Side-chain replacements in a minibinder against an archaeal O-methyltransferase

The target was an archaeal ubiquinone biosynthesis O-methyltransferase, or possibly one domain of it.

Target sequence: MVLQNGWPKYWERAEQGGNYYGKHGANSDLEINILNITKKDILLDIGCANGAILTDIRKKTGAIGYGIDISPIPLKLNKDKKLKLKVADMEKTGYPGNTFTKVISRGVFEHTPRTEKVFLELNRIMKRGGLAFITVPNKISFFHLTKNFKMIIRTWDLGYERSFSKKEIDVVLKKTGFKLERYYIIPHSQVSNIFNWGDNQLNKINKNYFGFFIYFTARKIKDVA

Starting binder sequence: MTREQAAKQIVELYLKTAYGIDDYSELKLKSKKRLGPTEKEYIFTFKGHNITLIQEFTPEEED

Predicted structure:
């Protein structure tokens, strides 16, 4: 899982001995369950960081774990030499076509204007019938913020924002040979921050976020030419 | 995995990634409610706060 693509200081501090996501391992039960991962699977983690999720999946299922990250620094923090990790761009991974049965990605897709290119590459490298589980924390595109500002100040119409985000995902998936199967959204709105319920962690985080956390699965249903 | 179990695990991941929370013993399902033909709402409580998860689904694969 990549917490901060484009945030070199985060990984720089981690390399110098600081804390980072996955330093003490990770729990992969959700990924295993939602994707039904077994030892027969060939798994890719896009934005794999130090490989902690892949290690946990390997130990629990036996699945062969591959991982890419655009940053080499978190890959240096990997201690599980049974994983197959490399530096690569998710738009052009360098893997052979028709390779992976399962794909996971936490926090990589959140701001890319090139979502279609990423899913075209994903289609190329995945086997037909393969399944991807993608997490998009706090996704509000700059385009939606600037063009739809009055809709955003109407924070109570969460249904509109929810439908708009799902529709965008569904269009991109259909164009790239995928079917959207599961879709979850958690609204992360200013409403929960109205009374400043003290200095606890929840109040501090709510002040800094607009938008939605999106979780979905996509199944490859056809090759695209 | 049941839909409710998946919903709870999604909220656990949300708590971890958005707030750095690793102890989910106080995470409880408060309600679930069908919002429309393809939409279900789950409301969880955690330490006195509500967390809303909206599931959108294809009509009834199990049918």
């Amino acid at each position: 899982m990549v917490l901060q693509n484009g945030w070199p200081k985060y990984w720089e501090r981690a390399e110098q001995g600081g804390n980072y996501y996955g330093k003490h391992g990770a729990n992969s039960d959700l990924e295993i369950n939602i994707l039904n991962i077994t030892k027969k699977d060939i798994l890719l983690d896009i934005g794999c960081a130090n490989g902690a999720i892949l290690t946990d999946i390997r130990k629990k299922t036996g699945a062969i774990g591959y991982g890419i990250d655009i940053s080499p620094i978190p890959l240096k923090l990997n201690k599980d030499k049974k994983l197959k990790l490399k530096v690569a761009d998710m738009e052009k991974t360098g893997y052979p076509g028709n390779t992976f049965t399962k794909v996971i990605s936490r926090g990589v897709f959140e701001h890319t204007p090139r979502t279609e290119k990423v899913f075209l590459e994903l289609n190329r490298i995945m086997k037909r019938g393969g399944l991807a589980f993608i997490t998009v924390p706090n996704k509000i595109s700059f385009f939606h913020l600037t063009k739809n500002f009055k809709m955003i100040i109407r924070t109570w119409d969460l249904g509109y924002e929810r439908s708009f985000s799902k529709k965008e995902i569904d269009v991109v998936l259909k164009k790239t040979g995928f079917k959207l199967e599961r879709y979850y959204i958690i609204p992360h709105s200013q409403v929960s921050n109205i009374f400043n319920w003290g200095d606890n962690q929840l109040n501090k985080i709510n002040k800094n976020y607009f938008g939605f956390f999106i979780y979905f699965t996509a199944r490859k249903i056809k090759d695209v030419a | 995995m049941t839909r409710e179990q998946a919903a709870k695990q999604i909220v656990e991941l949300y708590l971890k990634t958005a707030y750095g929370i690793d102890d989910y013993s106080e995470l409880k399902l408060k309600s679930k409610k069908r919002l429309g033909p393809t939409e279900k709402e789950y409301i969880f409580t955690f330490k006195g706060h509500n967390i809303t998860l909206i599931q959108e689904f294809t009509p009834e694969e199990e049918d």

All structures and outcomes described here were computed predictions, and none was measured experimentally.

Round 1. The binder's first helix received I10->A, Y14->V, K16->L and T17->Q. By the model's reckoning, this variant bound far more weakly than the parent sequence, here the starting design. I10 had rested against target L30, F133, Y184 and Y215, while Y14 had covered target I186 and F213 and hydrogen-bonded to H188. K16 had touched target Y21, and T17 had grazed target F213. The variant could not be placed reliably. Shrinking two large interface side chains probably hurt, although no replacement was tested separately.

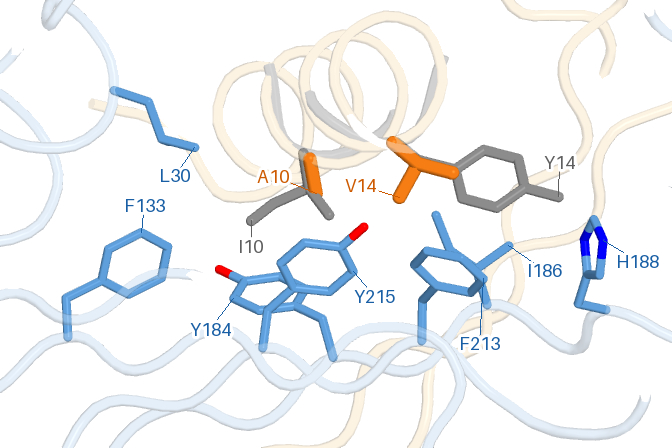
Y14->V and I10->A are overlaid on the parent pose near target L30, Y184, H188 and F213, with old side chains gray, new ones orange and target residues blue. Throughout, dashed lines are the polar contacts of just the one model drawn; some don't hold up in repeat predictions, and the text doesn't count them.

Round 2. Y19->K, at the end of the same helix, was predicted to weaken the interaction severely. The tyrosine had leaned on target H188, and with lysine no dependable binding mode emerged. A flexible, charged chain was presumably a poor substitute for a ring against this target loop.

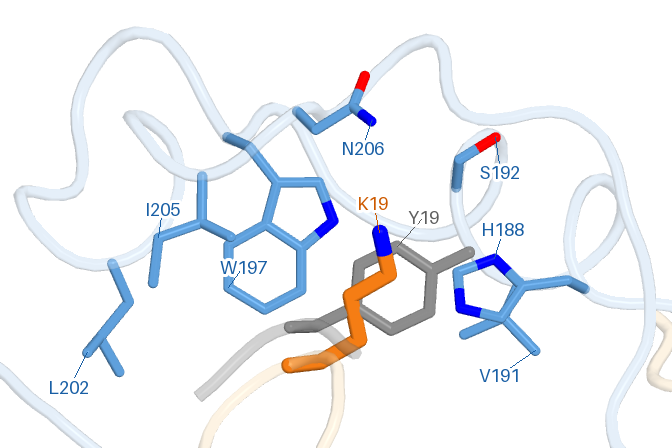
Y19->K is shown with target H188, V191 and W197.

Round 3. The computed effect of A18->K on binding was strongly detrimental. The alanine's methyl group had sat against target F213, whereas the lysine variant had no convincing pose. This spot on the helix may have lacked room for a long side chain, or solvent for its charge.

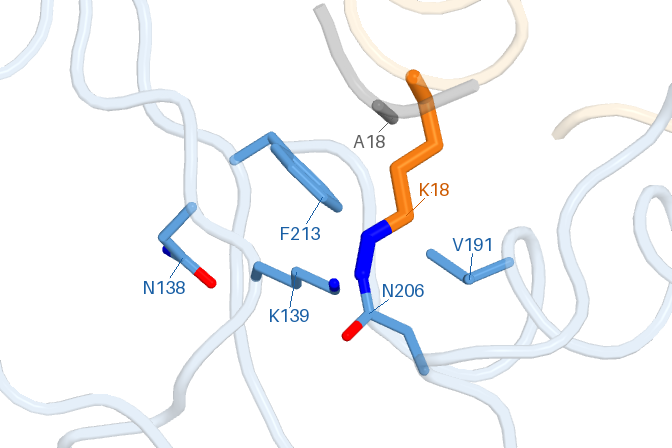
A18->K is shown with target K139, V191 and F213.

Round 4. A18->V in the helix came with G20->P and I21->L in the following loop and L53->M in the third strand. In silico, affinity fell far below that of the parent sequence. A18 had contacted target F213, L53 had met target Y184 and I186, and neither loop residue had held a steady contact. The variant's placement was too uncertain to assign blame.

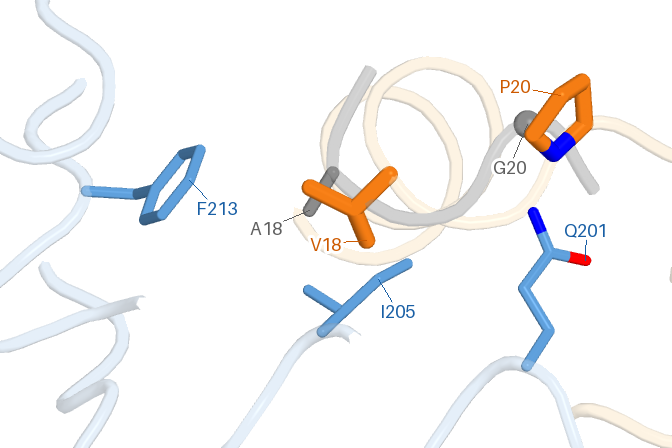
A18->V and G20->P are overlaid on the parent pose near target Q201, I205 and F213.

Round 5. For A6->L, early in the helix, predicted binding improved greatly. Alanine had only brushed target R182 and Y184. Leucine reached target I34 and settled against R182, and binder Q9 gained a hydrogen bond to target N33. The larger aliphatic group probably filled spare space between the target's helix and sheet. This variant became the parent sequence.

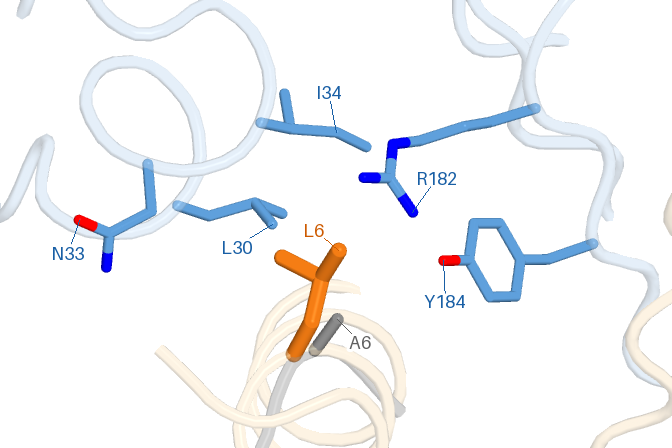
A6->L is shown with target N33, I34, R182 and Y184.

Round 6. The I10->Q variant was, in the model's estimate, a much weaker binder than the parent sequence. Isoleucine had nestled among target L30, Y184 and Y215, and glutamine left no trustworthy pose. Burying an amide in this largely nonpolar patch was probably costly.

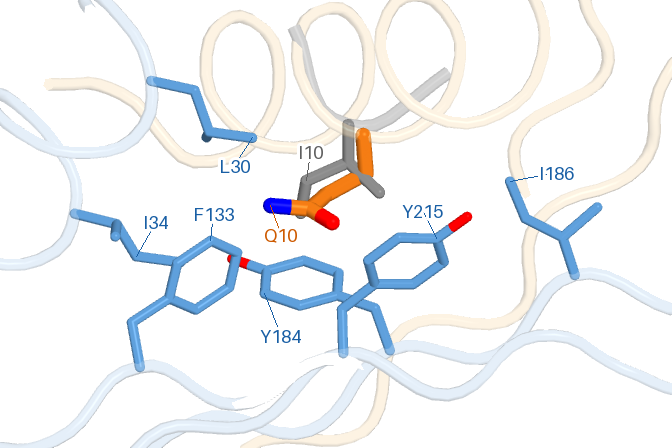
I10->Q is overlaid on the parent pose near target L30, F133, Y184 and Y215.

Round 7. L53->A, in the third strand, sharply weakened the modelled interaction. Leucine had spanned target Y184 and I186, but alanine reached only I186. The lost cover over the tyrosine may have mattered in this particular parent sequence.

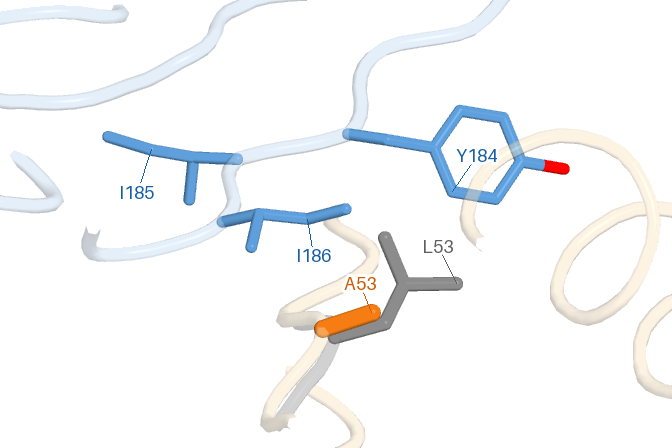
L53->A is shown with target Y184, I185 and I186.

Round 8. The predicted effect of L6->I on binding was roughly neutral. Isoleucine kept the contact with target I34 and exchanged R182 for N33, suggesting that either aliphatic shape could fill the space. The parent sequence retained leucine.

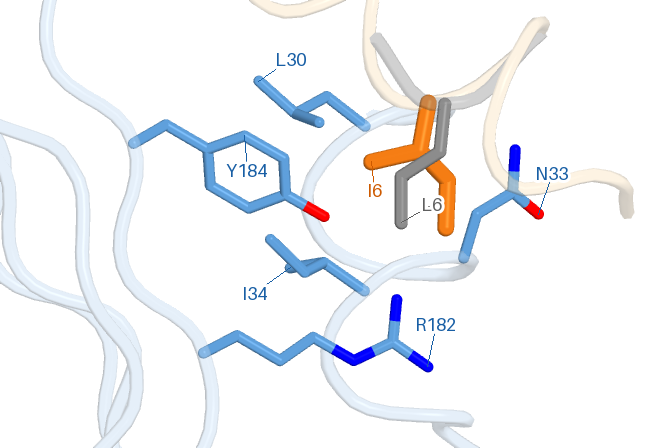
L6->I is shown with target N33, I34 and R182.

Round 9. With R3->N, H49->N, F57->Y and E61->Q together, computed affinity improved over the parent sequence. In the helix, N3 hydrogen-bonded to target R182, where arginine had made no lasting contact. In the third strand, position 49 shifted from target I194 to V191. In the tail, Q61 hydrogen-bonded to the backbone of target E181, whereas glutamate had only skimmed E181 and R182. Neither aromatic residue at binder position 57 engaged the target steadily. New hydrogen bonds and reduced like-charge repulsion could both have helped, but no single replacement could be credited. All four were carried forward.

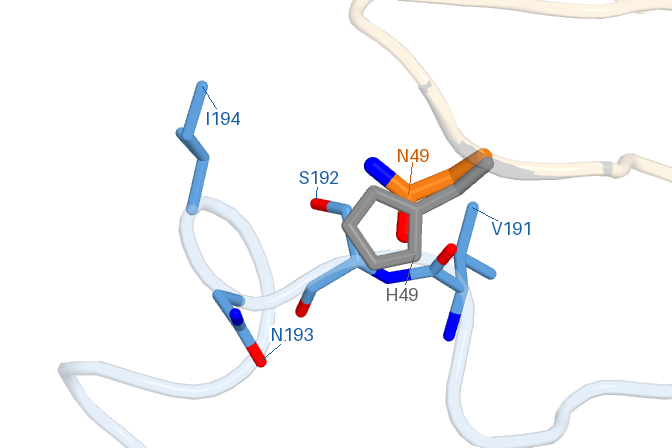
H49->N is shown with target V191, S192, N193 and I194.

Round 10. For N49->V, predicted binding stayed about level with the parent sequence. Valine lay against target I194 and F195 instead of V191, and binder Y19 also lost touch with target V191. The gains and losses along this loop may have cancelled. Asparagine was kept.

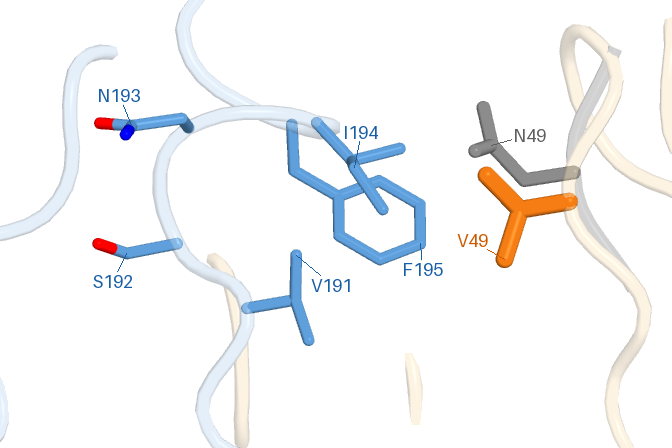
N49->V is shown with target V191, I194 and F195.

Round 11. By the model's reckoning, the Y14->W variant was a weaker binder than the parent sequence. Tryptophan still met target I186 and F213 and added V191 and I194, but lost the hydrogen bond to H188. Binder T52 gained target Q190, while binder A18 and Y19 parted from target F213 and H188, respectively. The larger ring apparently gained surface at the expense of a polar contact and its helical neighbours' fit.

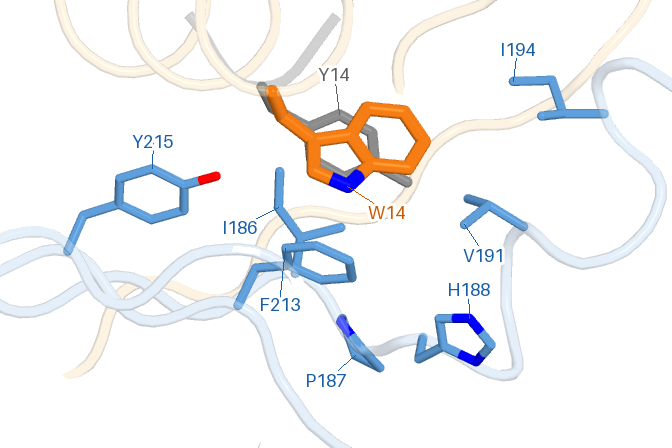
Y14->W is shown with target I186, H188, V191, I194 and F213.

Round 12. I10->F was predicted to weaken the interaction greatly. Phenylalanine retained target L30, F133, Y184 and Y215, added I34, and hydrogen-bonded through its backbone to Y215. Binder T17 also came against target F213. These contacts did not explain the decline, though the ring may have been too bulky for a site that suited isoleucine.

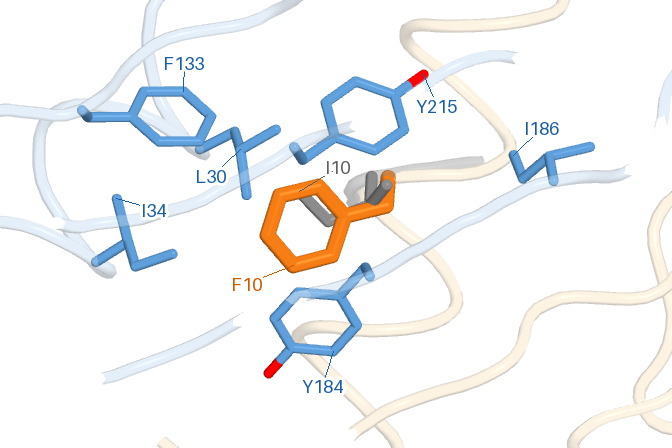
I10->F is shown with target L30, I34, F133, Y184 and Y215.

Round 13. The combined effect of M1->K, L13->F, Y19->R and I21->P on modelled binding was highly detrimental. Position 1 still touched target N33, and position 13 still met target L30, R106 and Y215. However, R19 gave up the tyrosine's contacts with target H188, V191 and F195, and binder P21 and F46 both lost target F195. Binder Y14 lost its hydrogen bond to target H188, and binder A18 left target F213. The damage seemed to centre on the end of the helix, consistent with round 2, but its source was not isolated.

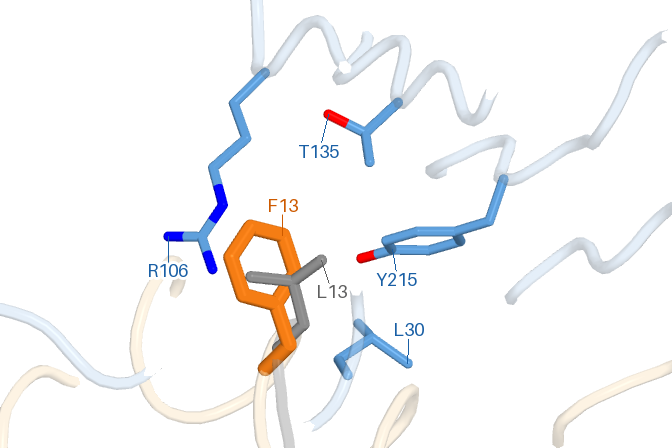
L13->F is shown with target L30, R106, T135 and Y215.

Round 14. L53->A was tried again, and in silico affinity improved over the parent sequence. As before, alanine kept target I186 and lost Y184. This time binder L13, T52 and I54 gained contacts with target F133, P187 and L158, respectively, although binder F46 left target F195 and Q61 lost its hydrogen bond to the target E181 backbone. Only the round 9 replacements distinguished this variant from that of round 7. In their presence, the smaller side chain may have let helix and strand settle closer to the target. Alanine was carried forward.

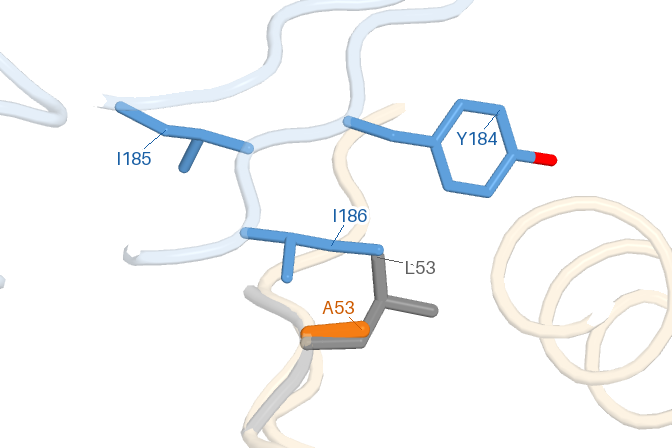
L53->A is shown beside target Y184, I185 and I186.

Round 15. For N3->Y, near the start of the helix, predicted binding deteriorated steeply. The hydrogen bond to target R182 disappeared, and the ring only grazed R182 and Y184. The binder's third strand also loosened: I54 lost target L158, Q55 its hydrogen bond to target Y184, and E56 its salt bridge to target K166. The bulky ring may have shifted the whole binder.

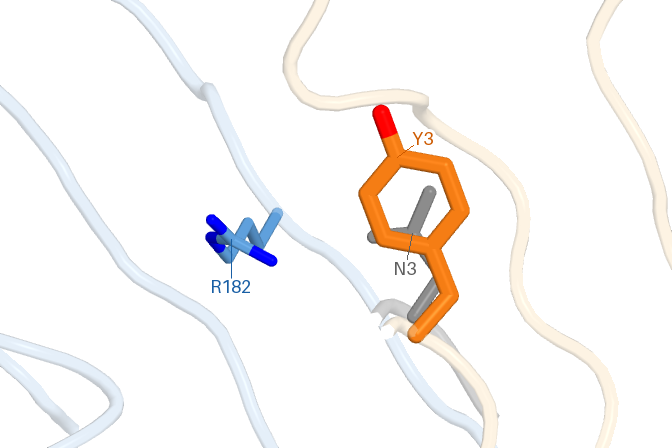
N3->Y is shown with target R182.

The best design came from round 14 and carried R3->N, A6->L, H49->N, L53->A, F57->Y and E61->Q. It had a confidently modelled interface and was predicted to bind far better than the start.

Final binder sequence: MTNEQLAKQIVELYLKTAYGIDDYSELKLKSKKRLGPTEKEYIFTFKGNNITAIQEYTPEQED

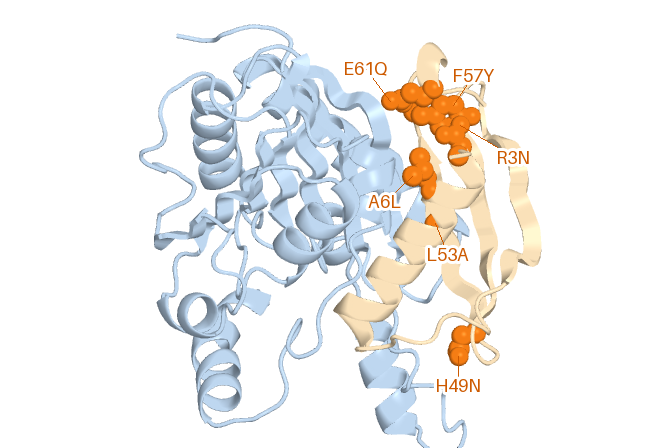
The final complex is shown with the target pale blue, the binder pale orange and side chains that differ from the start as orange spheres.

Overall, the predictions favored a helix presenting well-sized nonpolar side chains to target L30, I34, F133, Y184 and Y215. That meant leucine or isoleucine at binder position 6 and isoleucine at 10, with L13 alongside. Near target H188 and F213, they favored tyrosines at binder positions 14 and 19 and alanine at 18. At position 3, a small hydrogen-bonding partner for target R182 fared much better than an aromatic ring.

The favored design also paired its third strand and tail with the target's sheet, through backbone hydrogen bonds from I54, E56 and T58 to target I185, Y183 and E181. Binder E39 and E56 formed salt bridges with target R162, and E56 with K166 as well, though none of these positions was varied. Position 49 accepted asparagine or valine, while the preferred size at 53 depended on the rest of the sequence. The predictions argued against glutamine or phenylalanine at 10, tryptophan at 14 and positive charge at 18 or 19, even where a larger side chain touched more of the target.